Q: The target is a cupin domain-containing protein from Nocardia.

Target sequence: MKENLMYLEPKQAKVIFPPDIFTGLGWIDFIYRGRELSQARLNTLLFSPGSRTAWHCIGLGQTLHVTEGSGLVVARDEFVIPVRTGDTVRISPGEEYWQGAMPDSFVSMLALWEGDEVVVGEHIPDAEYAAAVSVARRLPAG

Starting nanobody, numbered sequentially: QVQLVESGGGLVQVGGSLRLSCVVSGSIDNLFWMGWYRQAPGKRREMVADIWAEWDDNYAGSVKGRFTISRDNAKKTSYLQMNNVKPEDTGVYYCRLFWADPYWGQGTQVTVSS

Structure prediction before any mutation:
């Protein structure tokens, strides 16, 4: 059978943030998943103000690119990176982190990741989120 | 809470057929990206098939043409139809609901005998 040279990938309806993995309201667009030898995954995340992921770890790492708005990416040991439109954060394999929107802004991110290894941990309580936001506001944006 | 329950595994003769089912329960709006993986003794878990949207299915080379993944959103169920099974298809089969990671099923054993 002869393979096509190019494909138009099917669109999916936006998925509302599953509460088991997220706090607050947001939406996911699935863009692409690799076939055959490719294990690339690409999606968007649109966070409403104050919303965020749980702690998680992606085995082969992840790249987050902010397409619009203001947010933060937080690793263990109080490592906080404030992010805004145009910023790119690369998370190394095996690192634990969470990301989300600032309390006064939406944030939209492209998420590129690989493979099948994902570990999800605890949600981020409001007090912990507020502490991270305070740290982010004292730092210059990237 | 989300749970996945596999069923339909068992003993099957070489060249035979078997249909696996994975029922999803819990607070999930839709089942847009589901997959099946398998693990043979001493080997890594490997992707067997996934389905993206209702019609965009993808297969490992070793099962293409023999296995078919499908999904029934009304029943919150994914199916893996295994035809013309081979000894190398022996292993524990897991279903996965992508985006509900780490929601894996507990697995169902498939054993292919001659």
């Amino acid at each position: 059978m002869k393979e096509n040279l190019m494909y138009l990938e099917p669109k999916q309806a936006k998925v509302i943030f599953p509460p088991d993995i997220f706090t607050g309201l947001g939406w996911i667009d699935f863009i692409y998943r690799g076939r055959e030898l490719s294990q690339a995954r690409l999606n968007t995340l649109l966070f409403s103000p104050g919303s965020r992921t749980a702690w998680h770890c992606i085995g082969l790492g992840q790249t987050l690119h902010v397409t619009e708005g203001s947010g933060l990416v937080v690793a263990r040991d109080e490592f906080v990176i404030p992010v805004r439109t145009g910023d790119t954060v690369r998370i190394s394999p095996g690192e634990e982190y969470w990301q989300g929107a600032m309390p006064d802004s939406f944030v939209s991110m492209l998420a590129l990741w690989e493979g099948d290894e994902v570990v999800v941990g605890e949600h981020i309580p409001d007090a912990e989120y507020a502490a991270a936001v305070s740290v982010a506001r004292r730092l210059p944006a990237g | 809470q989300v749970q996945l329950v596999e069923s339909g595994g068992g003993l099957v003769q070489v060249g035979g057929s078997l249909r696996l089912s994975c029922v999803v329960s819990g607070s999930i709006d839709n089942l847009f990206w589901m997959g099946w993986y398998r693990q043979a003794p001493g080997k890594r878990r490997e992707m067997v098939a996934d389905i993206w949207a209702e019609w965009d299915d993808n297969y490992a080379g070793s099962v293409k043409g023999r296995f078919t993944i499908s999904r029934d959103n009304a029943k919150k169920t994914s199916y893996l139809q295994m035809n013309n099974v081979k000894p190398e298809d022996t292993g524990v089969y897991y279903c996965r609901l992508f985006w509900a990671d780490p929601y894996w099923g507990q697995g169902t054993q498939v054993t292919v005998s001659s």

A: All structures and binding outcomes here are computed predictions, not assay measurements.

Q: What does D29N/F32V/N58Y do to the nanobody?

A: It is predicted to boost binding and becomes the working design. In CDR1, D29 only grazes target I16, whereas N29 hydrogen-bonds to the backbone of target K14 and I16 and packs against V15 and I16. The smaller V32 keeps target Q12 and F30 but gives up V15. In CDR2, Y58 adds target E36 to its contact with R35. The new backbone bonds plausibly help, though no mutation is tested alone.

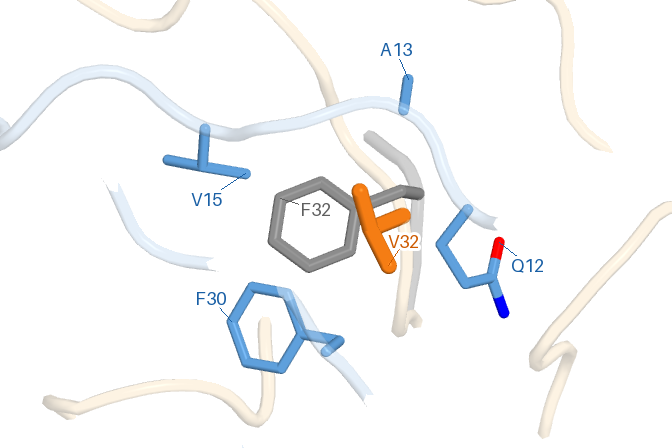
F32V with target Q12, A13, V15 and F30; the old side chain is gray, the new one orange and the target blue. These views use one predicted model apiece and draw its polar contacts as dashes; the text follows the consensus of the predictions, so the two can differ.

Q: What about W33F/W52I/Y58G/W99I?

A: Predicted binding is greatly diminished, and no reliable pose emerges. In the working design, W33 lies against target R33 and R41, W52 against Q12 and F30 through R33, Y58 against R35 and E36, and CDR3's W99 against a hydrophobic patch. Shrinking all four probably removes too much packing surface.

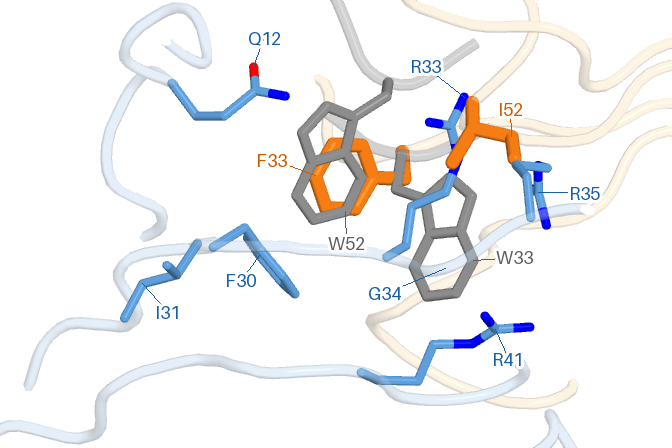
W52I and W33F overlaid on the earlier pose, near target F30, R33 and R41.

Q: And D50N alone?

A: This is predicted to diminish binding sharply, leaving the pose uncertain. D50 in CDR2 forms a salt bridge with target R33. Asparagine is similar in size but neutral, so the negative charge appears to matter.

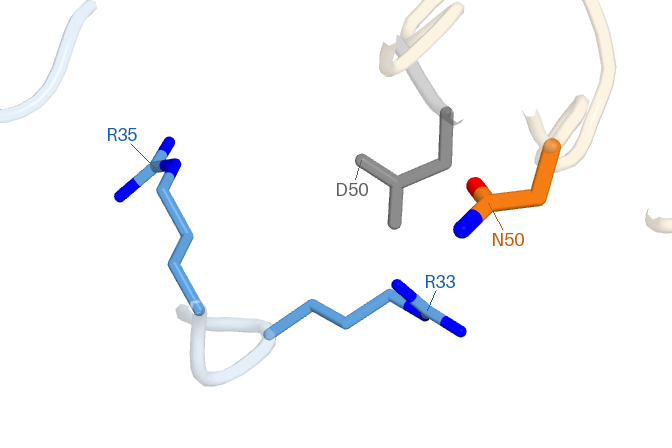
D50N beside target R33 and R35.

Q: How does N30F/V32P/R96K fare?

A: Binding is predicted to diminish greatly, with no dependable pose. Phenylalanine cannot make a side-chain hydrogen bond like the one N30 may offer the target K14 backbone. Proline could distort CDR1 where V32 meets target Q12 and F30, and lysine may not reproduce the grip of CDR3's R96 on target D116. Any of these could contribute.

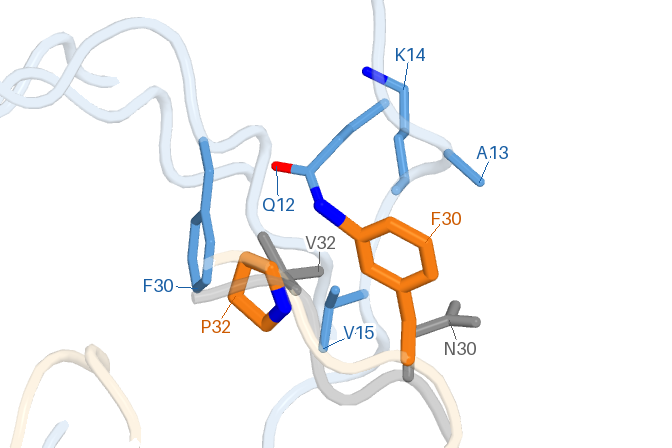
V32P and N30F near target Q12, A13, K14 and F30.

Q: What happens with N30R/D56E/Y103F?

A: The prediction is for much diminished binding and no trustworthy placement. R30 puts a long cation where N30 meets target A13 and K14. E56 lengthens a CDR2 acid that pairs with target R33 but also sits near the like-charged E9. Y103 hardly touches target D20 and I21, so the first two mutations seem likelier causes.

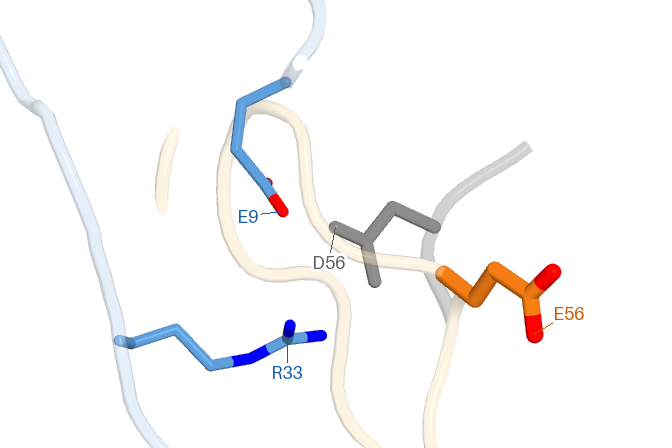
D56E overlaid on the earlier pose, with target E9 and R33.

Q: What is the effect of N29W/W52L/A100L?

A: It too is predicted to diminish binding greatly, without a credible pose. Bulky W29 replaces the asparagine bonded to the target backbone, L52 removes the broad ring covering target F30 through R33, and L100 enlarges a CDR3 residue touching target I21. Their effects cannot be separated.

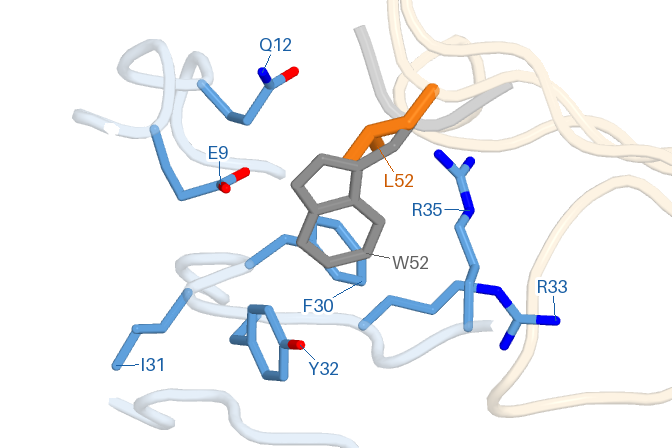
W52L near target Q12, F30, I31, Y32 and R33.

Q: And D50Y/D56N/Y58F/F98L?

A: Modelled binding diminishes steeply, and the pose is unresolved. Both acids paired with target R33 disappear, Y58 loses its hydroxyl near target E36, and the CDR3 residue against target D116 shrinks. Given D50N, the lost charge at 50 could be explanation enough.

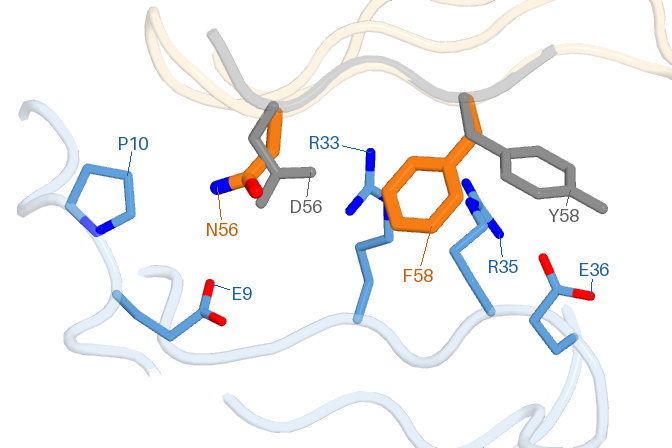
Y58F and D56N overlaid on the earlier pose, near target R33, R35 and E36.

Q: What does A53G/F98E/W99I/D101R do?

A: This mutant is predicted to boost binding and takes over as the working design. E98 trades packing against target D116 for a salt bridge with R41, though the two acids remain close. R101 lies along target I21, V118 and V120, where aspartate made little contact. I99 keeps target V15, P18 and F30 but loses I21 and I28, while G53 leaves target P10. D50 also shifts from target R33 to R35. The new CDR3 contacts may outweigh the losses, but the credit belongs to the set.

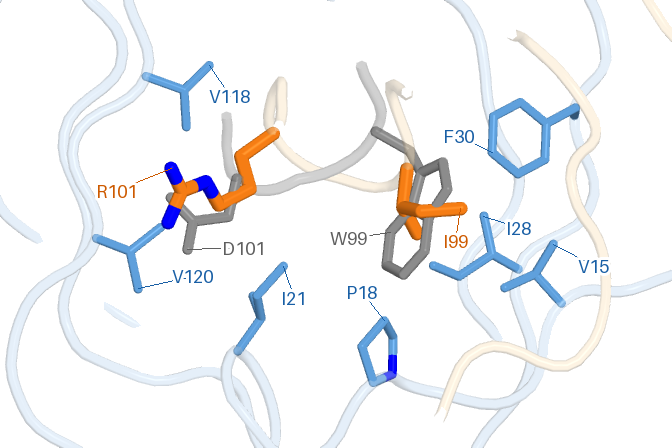
W99I and D101R with target V15, P18, I21, F30, V118 and V120.

Q: What if Y58N restores the original asparagine?

A: Predicted binding is essentially unchanged, and the working design keeps Y58. Its packing against target R35 and E36 and hydrogen bond to E36 give way to glancing contacts, while D50 returns to target R33. The tyrosine seems dispensable here.

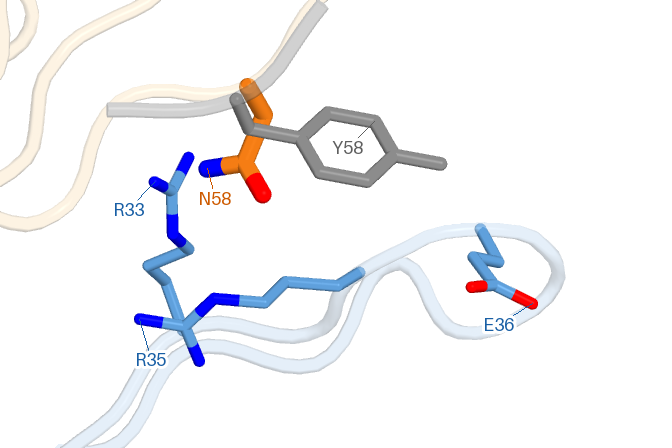
Y58N beside target R33, R35 and E36.

Q: How about S27D/N29I/R96K?

A: It is predicted to diminish binding. D27 still rests on target P19, and K96 retains the salt bridge with target D116. I29 touches target I16 but loses V15 and both backbone hydrogen bonds, which its hydrocarbon side chain cannot supply. That is the most evident loss, though it is not isolated.

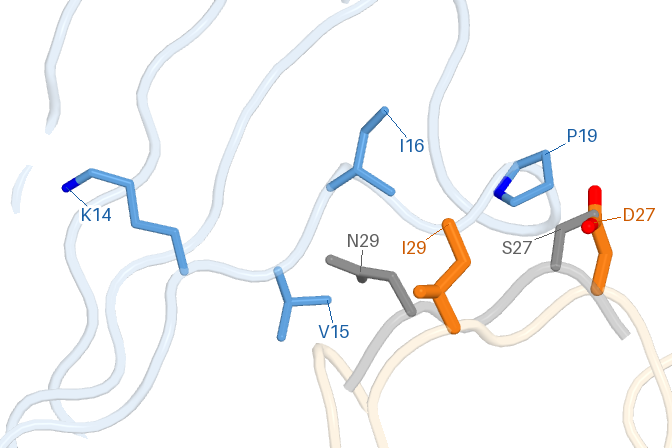
N29I and S27D with target K14, V15, I16 and P19.

Q: And W52F?

A: No real change in binding is predicted, so W52 stays. Phenylalanine still covers target Q12, F30 and R33, although it misses Y32. A smaller aromatic ring apparently suffices.

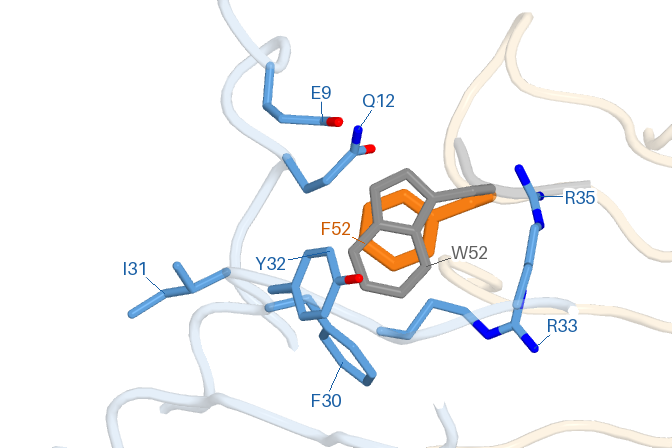
W52F near target Q12, F30, Y32 and R33.

Q: What comes of S27Q/D57L/R96N/I99L?

A: Binding is predicted to hold steady, and the mutations are not kept. Q27 and L99 keep their predecessors' contacts, and position 57 still only brushes target R35. N96 gives up the salt bridge with target D116 but also removes a positive charge near R41, while E98 gains a salt bridge with target R33. These changes may offset one another.

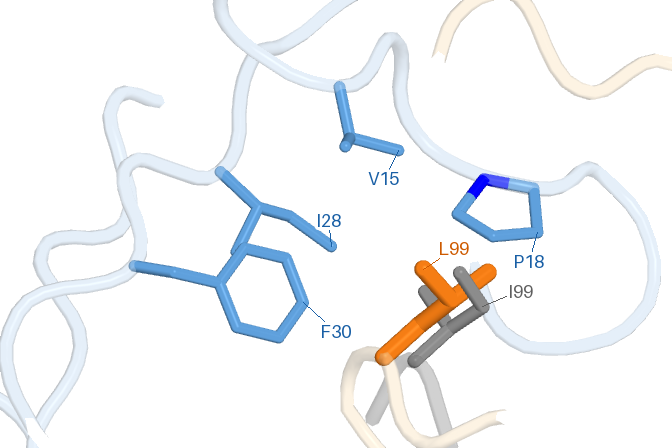
I99L with target V15, P18, I28 and F30.

Q: What does S27D do by itself?

A: It leaves predicted binding about level, so S27 remains. Either side chain rests on target P19. This suggests that the drop with S27D/N29I/R96K comes from one or both of the other mutations.

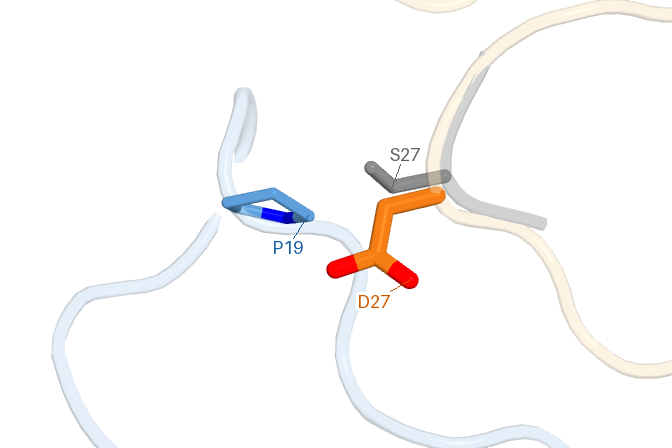
S27D beside target P19.

Q: What about A100Y?

A: A boost in binding is predicted, and Y100 joins the working design. Alanine touches only target I21 and F22. Tyrosine keeps I21, reaches target L45, H56 and W113, and hydrogen-bonds to H56, Q62 and Q99. A large ring with a polar tip seems well suited to this partly hydrophobic, partly polar pocket.

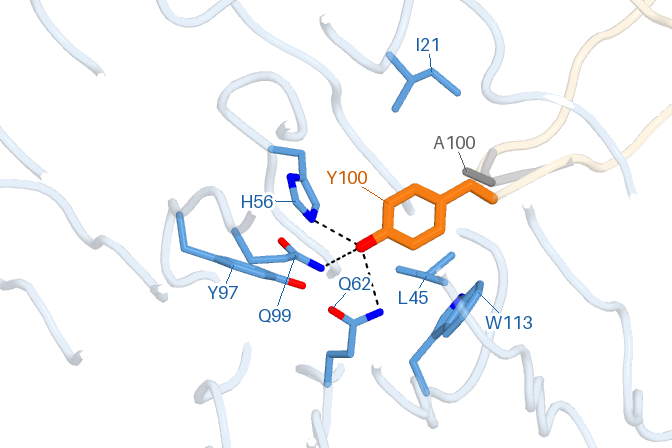
A100Y among target I21, L45, H56, Q62, Q99 and W113.

Q: And I28V/W33D/W52F/Y100F?

A: Predicted binding barely moves, and the working design stands. V28 loses target P18, while F52 keeps the tryptophan's contacts. F100 packs against target I21, F22 and H56 but lacks the tyrosine's hydrogen bonds. D33 gives up target R41 but forms a salt bridge with R33, as does D50. The added charge pairing may compensate for the losses.

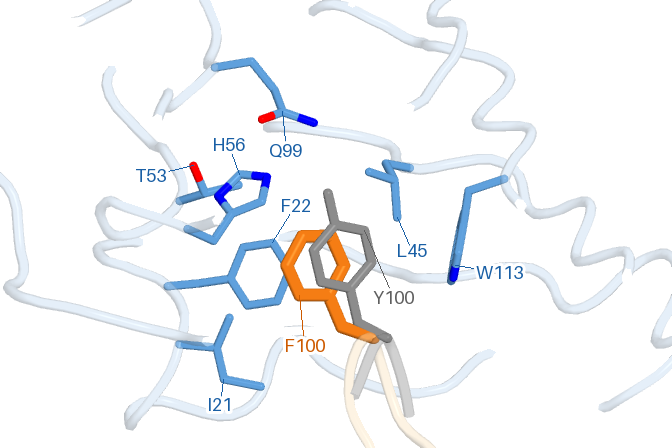
Y100F with target I21, F22, L45, H56, Q99 and W113.

Q: What does the charge reversal E98R do?

A: It is predicted to diminish binding. R98 gains a salt bridge and a backbone hydrogen bond with target D116, yet loses the glutamate's salt bridge with target R41. The new contacts alone do not explain the drop; perhaps an acid better balances R41 and the nanobody's nearby R96.

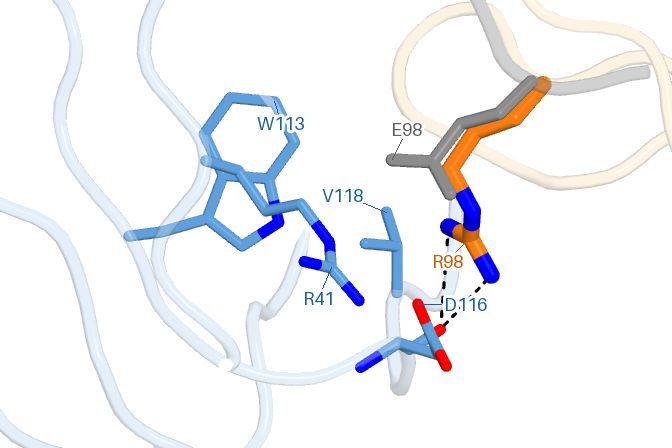
E98R near target R41, W113, D116 and V118.

Q: How does N29Q/W33T/D50S/Y100F fare?

A: The model predicts greatly diminished binding. Q29 keeps its bond to the target I16 backbone but loses K14 and V15. T33 loses target R41, S50 cannot form the salt bridge with target R35, and F100 lacks the pocket hydrogen bonds. D56 also lets go of target R33. Since Y100F is tolerated in another combination, the weakened pairing with target arginines is a likelier contributor.

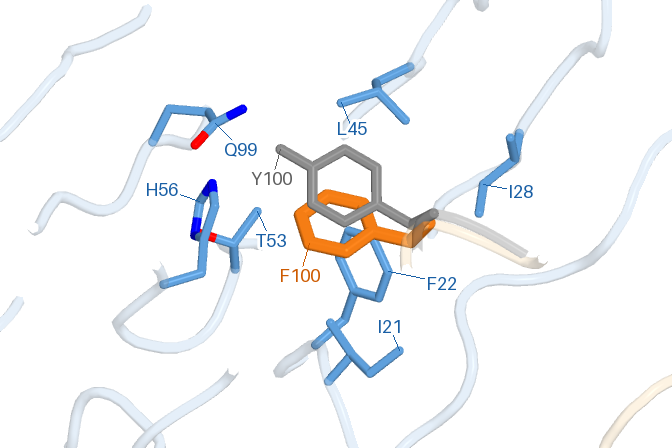
Y100F among target I21, F22, T53 and H56.

Q: And I28R/V32I/E98G?

A: Binding is predicted to diminish greatly, and the nanobody shifts position. Its I28 contact with target P18, V32 contacts with Q12 and F30, and E98 salt bridge with R41 all vanish, and no replacement makes a stable contact. N29 also loses its bond to target K14. Which mutation drives the shift is unclear.

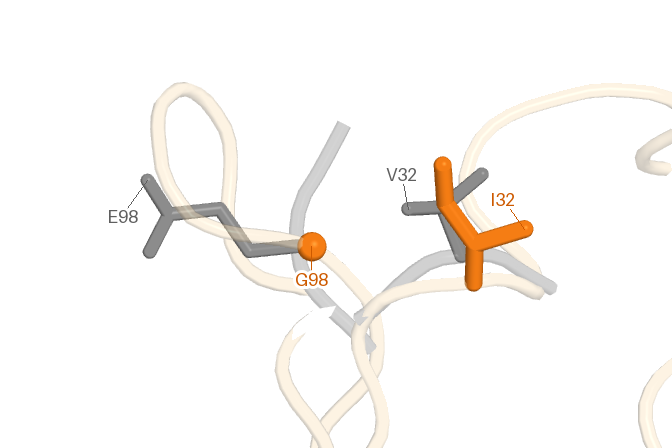
V32I and E98G with the earlier nanobody overlaid on the new pose, and no target residue close enough to draw.

Q: Which design is best overall?

A: It is the working design with D29N/F32V/A53G/N58Y/F98E/W99I/A100Y/D101R, predicted to bind far better than the start, with a confidently modelled interface.

Final sequence: QVQLVESGGGLVQVGGSLRLSCVVSGSINNLVWMGWYRQAPGKRREMVADIWGEWDDYYAGSVKGRFTISRDNAKKTSYLQMNNVKPEDTGVYYCRLEIYRPYWGQGTQVTVSS

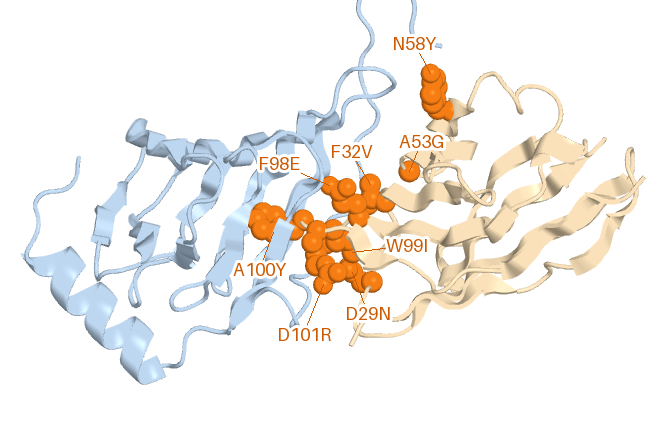
The final complex, with the target pale blue, the nanobody pale orange and side chains differing from the start as orange spheres.

Q: What does this target want from a binder?

A: The predictions favor acids facing the target's arginines: D50 and D56 at R33 and R35, and E98 at R41. They favor tyrosine at 100 in the pocket around target H56 and W113, and an aromatic ring at 52 over target F30 through R33. Single mutations support the choices at 50, 98 and 100 most directly.

With evidence only from combinations, they also favor asparagines at 29 and 30 along the target backbone around K14, valine at 32, isoleucine or leucine at 99 against target V15, P18 and F30, and arginine at 101 near target D20, I21 and V118. Positions 27 and 58 look tolerant. The predictions argue against neutralizing D50, making 98 positive, replacing the CDR1 asparagines with bulky or hydrophobic residues, and shrinking several interface aromatics at once.